Reworking a minibinder against dynein light chain

The binder covered the edge of a β-sheet on dynein light chain, together with the adjoining sheet face, where aromatic side chains lie beside polar and charged ones. All structures and changes in binding described here were computed, not measured.

Target sequence: MADKLDAPTTSSTDAGSGPREANSGPKAIIKNVDMSEEMQQESVDIASAALEKYNIEKDIAAQIKKEFDRRHGPTWHVVVGKNFGSYVTHETKHFIYFYVGSLAILIWKS

Starting binder, 92 residues: SEEVKEEIREAVEEFIELSRDIFEEYPELAEKLRDVVEELLNKPHSARKIFRFEKYEFTVIIEKDEDGNKKLMIILKIEGEGHDIAFIKEAQ

Backbone model:
């Protein structure tokens, strides 16, 4: 068995984390990601814009999904909420789980 | 608390059951995953660990907040596949 032990995920900016956003508005914190840095920033931007327009979790999710499908082609899936579990299969490099404020956002392609 | 830790242990068993085809083929993999989760549970802060076995690579993350809540995240990458598995479970 080949084991690889990693250090805790502190302060790394190279692993595709994007908590470097401006201080205005709700803070975005990436929790788990398999996605290019460009698309990670895009996810945060699209989610932030959806949050400015919609207050209901399902409407926020629908807006994010619609925009990702438009930009990158189908089929994207989005969950927005505060306390949820998930078990998903996603295309490699097309998965992000992050918070904006207290709201958890899960985006993946499959 | 021990109650929240037990919820995380139950979540690990849930993940193993949902992924039966992998863990039935390699029963030792389930024990390795359990050991990694126990290691992370015993740390005073949020932590992650990566390990590999055969064509599988696991990233296991336990986040811990100030209120004692915990979140388990598992990413399971399968070599040669175009798709991976992601699992998220919260314990409070």
């Amino acid at each position: 068995m080949a084991d690889k032990l990693d250090a805790p995920t502190t302060s790394s900016t190279d692993a595709g984390s994007g908590p470097r956003e401006a201080n205005s508005g709700p803070k975005a914190i990436i929790k788990n990601v398999d996605m290019s840095e460009e698309m990670q920033q895009e996810s945060v931007d699209i989610a932030s814009a959806a949050l400015e327009k919609y207050n209901i979790e399902k409407d926020i999710a629908a807006q994010i999904k619609k925009e990702f499908d438009r930009r990158h082609g189908p089929t994207w899936h989005v969950v927005v909420g505060k306390n949820f579990g998930s078990y998903v299969t996603h295309e490699t490099k097309h998965f992000i789980y992050f918070y904006v404020g207290s709201l958890a956002i899960l985006i993946w392609k499959s | 608390s021990e109650e929240v830790k037990e919820e995380i242990r139950e979540a690990v068993e849930e993940f193993i059951e949902l992924s039966r085809d992998i863990f039935e083929e390699y029963p030792e993999l389930a024990e390795k995953l359990r050991d990694v989760v126990e290691e992370l549970l015993n740390k005073p802060h949020s932590a992650r660990k990566i390990f590999r076995f055969e064509k599988y690579e696991f990233t296991v993350i336990i986040e811990k907040d100030e209120d004692g809540n915990k979140k388990l995240m598992i990413i399971l990458k399968i070599e040669g596949e175009g798709h991976d598995i992601a699992f998220i479970k919260e314990a409070q």

The binder's fourth strand paired with the target's edge strand: binder Asp84, Ala86 and Ile88 made backbone hydrogen bonds to target His90, Val88 and Ser86, and binder Gly82 continued the pairing at target Thr92. Side chains alternate along a strand, so binder Ala86 and Ile88 faced target Phe95 and Tyr97, while binder Ile85 and Phe87 joined Phe15 and Leu18 of the first helix around target Tyr87. Each round made several replacements in the best design so far.

Round 1 tried Lys71→Glu/Asp84→Glu/Ala86→Ile, and the modelled interaction got weaker. The variant could not be placed reliably, leaving its contacts unknown. Binder Lys71 had hydrogen-bonded to target Tyr97 and Tyr99, and glutamate at 84 preserved a negative charge that had sat near target Asp34.

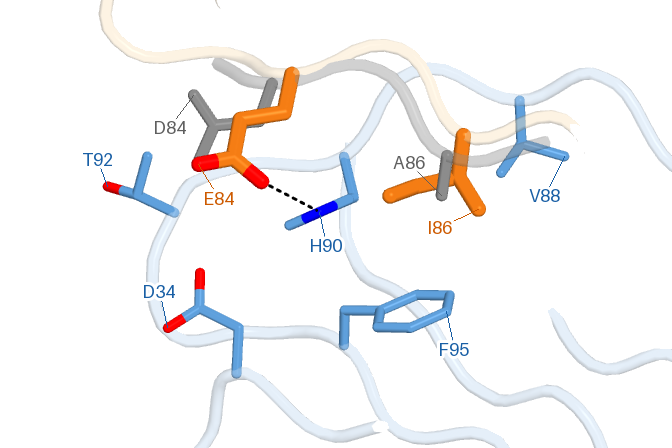
Asp84→Glu/Ala86→Ile near target Asp34, His90 and Phe95, with old side chains gray, new ones orange and target residues blue. Throughout, dashed lines are the polar contacts of just the one model drawn; the discussion ignores those that don't recur across predictions.

Round 2, Arg52→Val/Ile85→Tyr/Ile88→Val, made the modelled interaction much weaker, and no dependable arrangement emerged. Binder Ile85 had rested against target Tyr87, and binder Ile88 against target Tyr97 and Leu106. Enlarging one and shortening the other may have spoiled the fit on both faces of the strand.

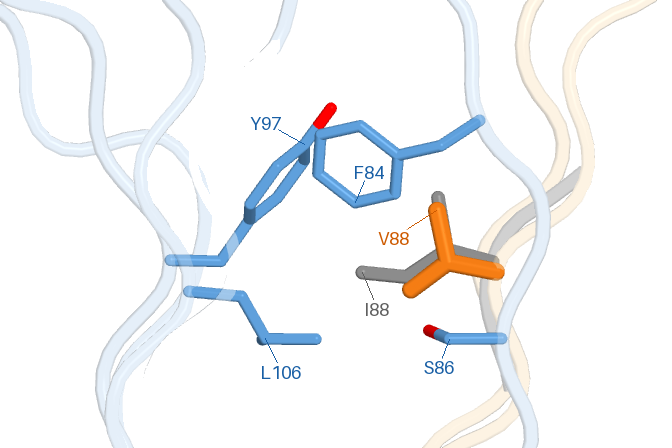
Ile88→Val beside target Ser86, Tyr97 and Leu106.

With Leu18→Met/Ser19→Met/Lys49→Tyr in round 3, the modelled interaction was again much weaker, and the binder's placement was uncertain. Binder Leu18 and Ser19 had both contacted target Tyr87, the serine through a hydrogen bond that a methionine side chain is poorly suited to reproduce.

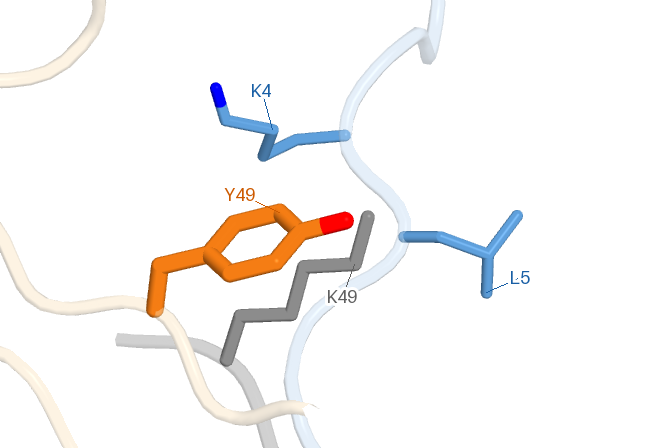
Lys49→Tyr with target Lys4 and Leu5.

Round 4 introduced Ile50→Ser/Glu90→Phe, and the modelled interaction got stronger. Binder position 90 exchanged a hydrogen bond to target Tyr99 for packing against target Asn83, while binder Asp84 lost its bond to target Thr92. Position 50 had no lasting target contact in either form. A ring in place of a carboxylate, which is costly to remove from water, therefore seemed the likelier cause, though it was not tested alone. Both replacements were carried forward.

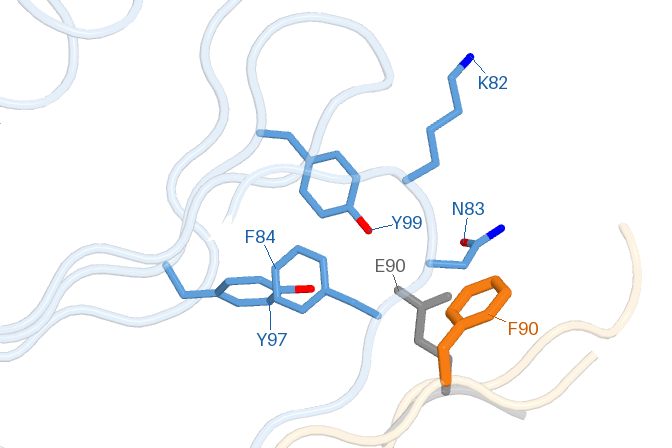
Glu90→Phe near target Asn83, Phe84 and Tyr99.

In round 5, Arg48→Lys/His83→Arg left the modelled interaction much weaker. Binder Arg83 lay against target Thr89, His90 and Glu91 just as the histidine had, and position 48 lost only a glancing touch with target Lys31. The contacts did not explain so large a drop.

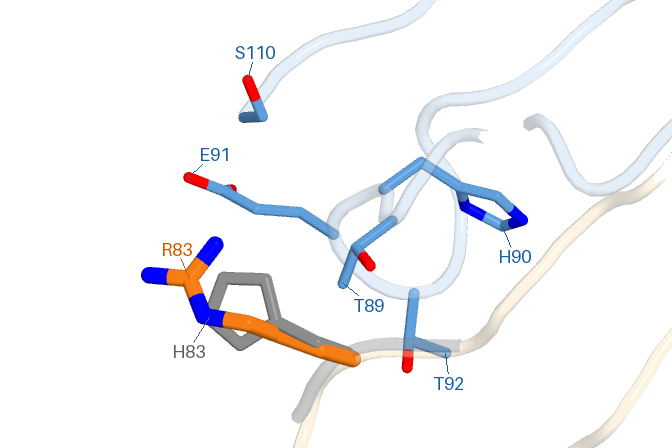
His83→Arg alongside target Thr89, His90 and Glu91.

Round 6 paired His83→Ser/Ala86→Leu and gave a much weaker modelled interaction. The small serine gave up the histidine's packing, making only a backbone hydrogen bond to target Thr92. Binder Leu86 reached target Val88 and Leu106 as well as Phe95, but binder Ile88 lost that same Leu106, and the salt bridge from binder Glu63 to target Lys31 broke. The leucine may have displaced existing packing more than it added any.

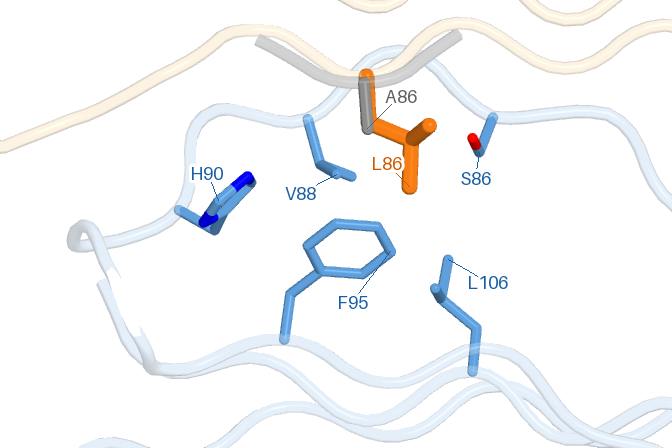
Ala86→Leu among target Val88, Phe95 and Leu106.

After Ile85→Tyr/Lys89→His/Phe90→Tyr in round 7, the modelled interaction became much weaker, with no trustworthy structure to inspect. This second loss involving binder Tyr85 suggested that a large ring might fit poorly beside target Tyr87, although the accompanying replacements could also have been responsible.

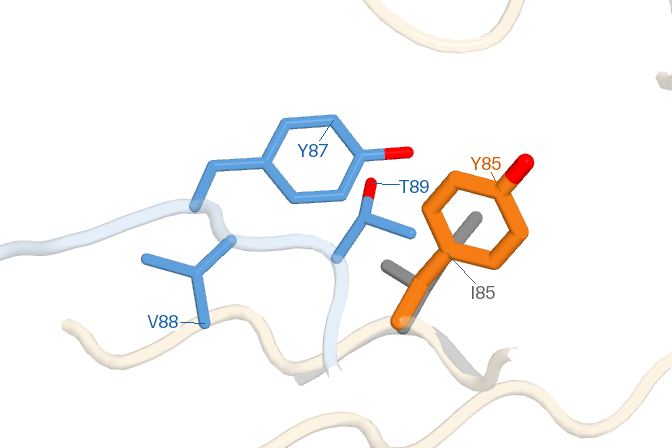
Ile85→Tyr next to target Tyr87, Val88 and Thr89.

Round 8 tested Lys71→Asp/Asp84→Tyr/Ile88→Val, and the modelled interaction got much weaker. Binder Asp71 still hydrogen-bonded to target Tyr97 and Tyr99 but lacked lysine's packing on the former, and binder Val88 fell short of target Leu106. Binder Tyr84 and Phe90 gained contacts while Ile75 and His83 lost some. Shortening two side chains over the sheet face may have outweighed the gains.

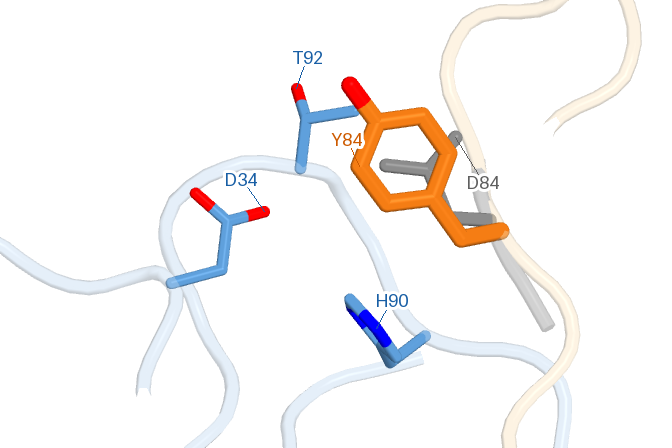
Asp84→Tyr near target Asp34, His90 and Thr92.

Round 9 brought Ser19→Asp/Lys71→Ile/Ala86→His, and the modelled interaction got much stronger. Binder His86 kept the backbone pairing and the contact with target Phe95, and added a hydrogen bond to target Asn32. A ring bearing polar nitrogens plausibly suited a spot between an aromatic group and an amide. Binder Asp19 retained the hydrogen bond to target Tyr87 and now packed against it too, while binder Ile71 traded lysine's contacts for nonpolar packing on target Tyr99. Binder Ile61 also took over from Ile75 against target Asn32. The credit could not be divided, and all three replacements were kept.

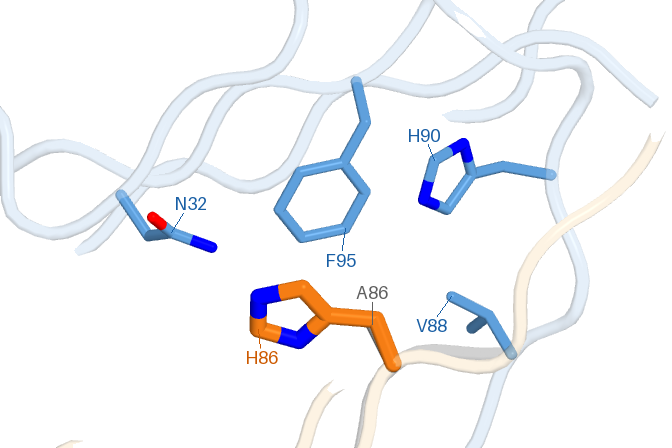
Ala86→His with target Asn32, Val88 and Phe95.

Asp19→Leu/Ile71→Met/His83→Tyr, in round 10, made the modelled interaction much weaker. Binder Leu19 only grazed target Tyr87, and binder Phe15 lost contact with it, suggesting that the cluster around this tyrosine had loosened. Binder position 71 switched from target Tyr99 to Tyr97, and binder Tyr83 missed target Glu91.

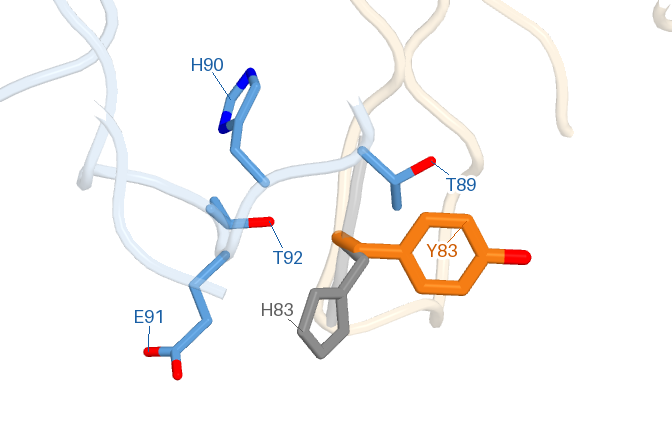
His83→Tyr beside target Thr89, His90 and Glu91.

Round 11 combined Asp19→Met/Gly82→Trp/Ile88→Tyr, for a much weaker modelled interaction and no reliable placement. Binder Gly82 had paired with the backbone of target Thr92 from a loop, where tryptophan might not adopt glycine's shape. The variant also removed a polar partner of target Tyr87 and added bulk near target Tyr97.

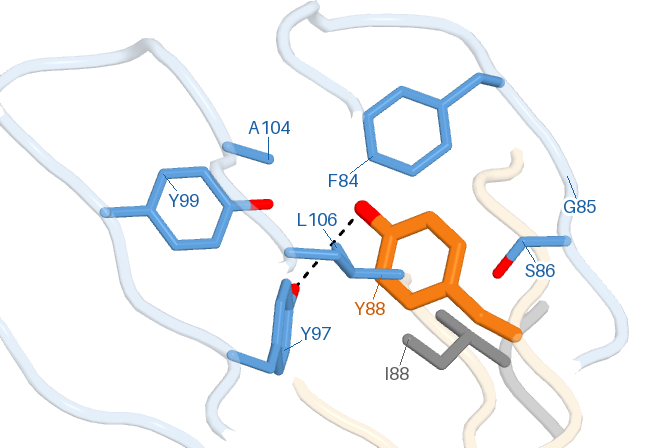
Ile88→Tyr among target Phe84, Ser86, Tyr97 and Leu106.

For Asp84→Asn/Ile85→Gln/His86→Leu in round 12, the modelled interaction came out much weaker. Binder Asn84 and Gln85 added hydrogen bonds to target His90 and Thr89, respectively, and the like-charge pairing with target Asp34 disappeared. Binder Leu86 packed more widely but could not hydrogen-bond to target Asn32. That loss, or a polar glutamine against target Tyr87, may have cost more than the new contacts returned.

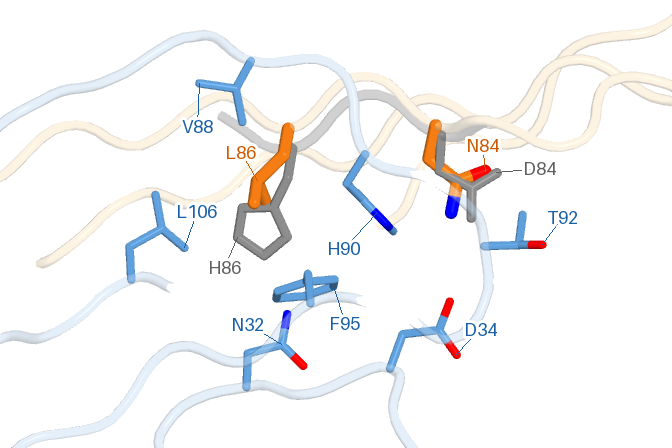
Asp84→Asn/His86→Leu near target Asn32, Asp34, His90 and Phe95.

Round 13, Ile61→Thr/Asp84→Gln/His86→Phe, also made the modelled interaction much weaker. Binder Gln84 hydrogen-bonded to target Asp34, and binder Phe86 spread across target Phe95, Tyr97 and Leu106. However, binder positions 61 and 86 both let go of target Asn32, and binder Ile71 left target Tyr99. Extra hydrophobic contact apparently did not compensate.

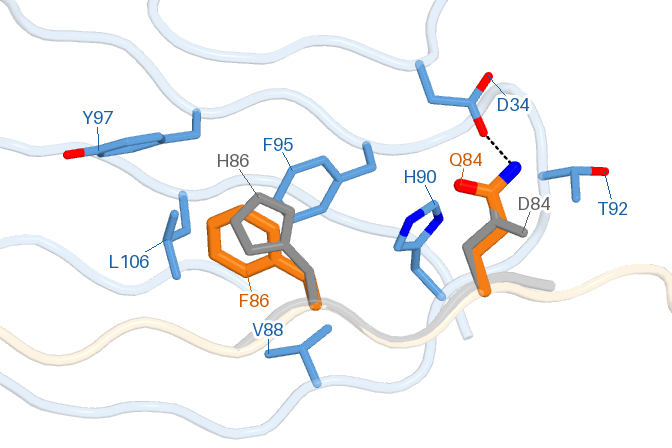
Asp84→Gln/His86→Phe near target Asp34, Phe95 and Tyr97, with the old binder laid onto the new pose.

In round 14, Ile85→Tyr/His86→Tyr/Ile88→Tyr produced a much weaker modelled interaction. The strand stayed paired, with binder Tyr85 reaching target Thr89 and binder Tyr88 reaching target Phe84. Yet the hydrogen bond to target Asn32 vanished, and binder His83 came away from target His90 and Glu91, perhaps because the bulky rings shifted the strand.

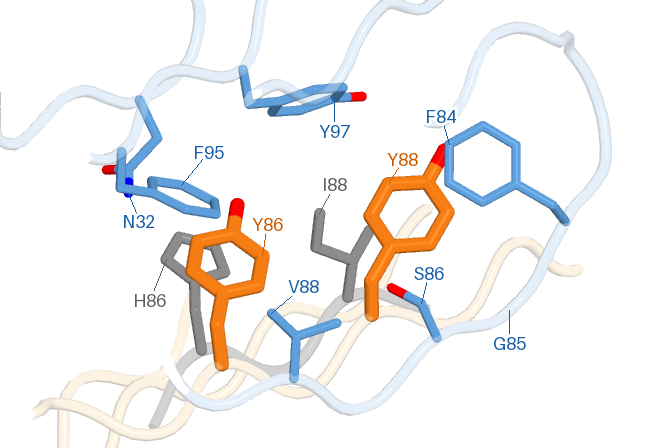
His86→Tyr/Ile88→Tyr with target Asn32, Phe84, Phe95 and Tyr97.

Round 15 tried Arg48→Lys/His83→Arg/Asp84→Arg, and the modelled interaction got stronger. Binder Arg84 formed a salt bridge with target Asp34, turning a likely repulsion into an attraction while staying paired with target His90. Binder Arg83 lacked histidine's contact with target Glu91, and binder Lys48 made no lasting contact. Those two replacements had done badly in round 5, which pointed to Arg84 as the source of the gain, although that comparison predated round 9's changes. All three were carried forward.

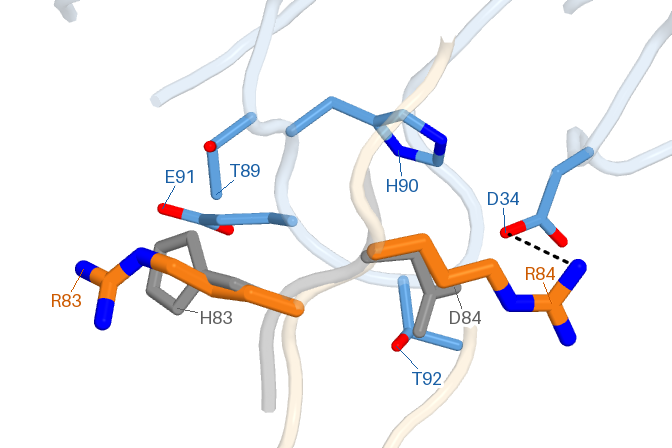
His83→Arg/Asp84→Arg beside target Asp34, Thr89 and His90.

With Phe15→Val/Glu63→Gln/Phe90→Val in round 16, the modelled interaction grew much weaker, and the complex's geometry was uncertain. Neutral glutamine could not preserve the salt bridge to target Lys31, and the valines replaced rings that had lain against target Tyr87 and Asn83. Any of these could have mattered.

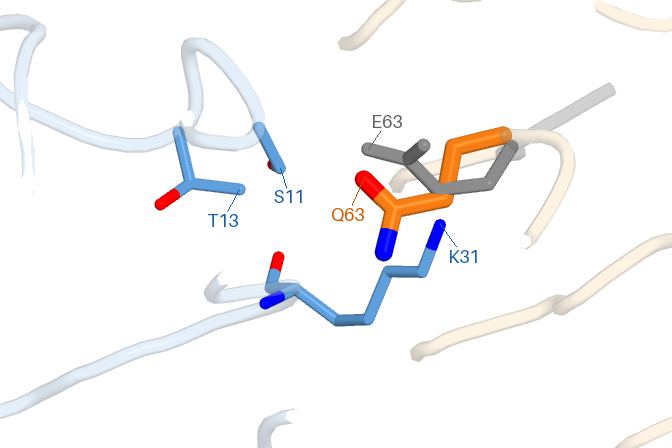
Glu63→Gln near target Lys31, with the variant laid onto the earlier design's pose.

Round 17 tested Arg83→Leu/His86→Phe, and the modelled interaction became much weaker. No convincing placement was found, but phenylalanine lacks the nitrogens that let binder His86 bond to target Asn32, so the result was consistent with the earlier losses of that histidine.

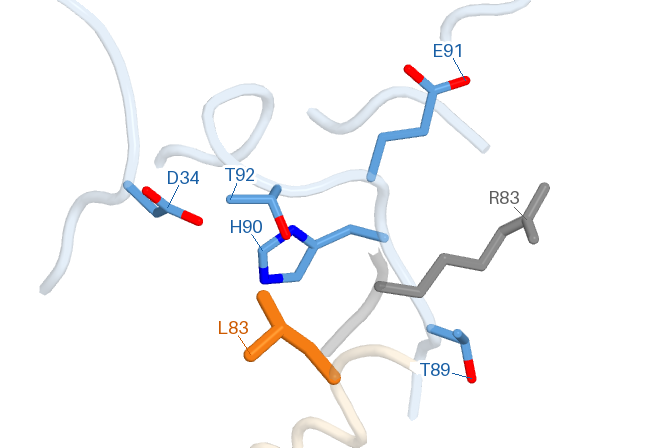
Arg83→Leu near target Thr89 and His90, with the variant laid onto the earlier design's pose.

The best design overall came from round 15, with a modelled interaction much stronger than the starting binder's. It carried Ser19→Asp/Arg48→Lys/Ile50→Ser/Lys71→Ile/His83→Arg/Asp84→Arg/Ala86→His/Glu90→Phe.

Final binder: SEEVKEEIREAVEEFIELDRDIFEEYPELAEKLRDVVEELLNKPHSAKKSFRFEKYEFTVIIEKDEDGNKILMIILKIEGEGRRIHFIKFAQ

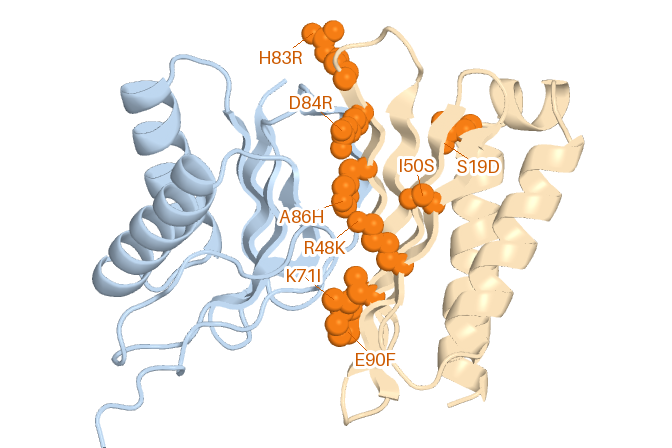
The whole final complex, with the target pale blue, the binder pale orange and side chains that differ from the start as orange spheres.

For this target, the predictions favored a strand paired along the sheet edge through the backbone of binder positions 82, 84, 86 and 88. Its preferred side chains were a positive arginine at 84 opposite target Asp34, a histidine at 86 serving both target Asn32 and Phe95, and an isoleucine at 88 on target Tyr97. Around target Tyr87, they favored hydrophobic binder residues at 15, 18, 85 and 87, with a small hydrogen-bonding one at 19. An acid at binder position 63 for target Lys31, nonpolar residues at 71 and 73 over the sheet face, and phenylalanine at 90 against target Asn83 completed the interface.

The predictions disfavored variants with purely hydrophobic bulk or tyrosine at binder position 86, tyrosine at 85 or 88, valine at 88, or leucine or methionine at 19. Because replacements always came in groups, these preferences remained inferences. Added contacts alone often failed to help, and the better designs appeared to match each side chain to the charge and polarity of its target neighbors.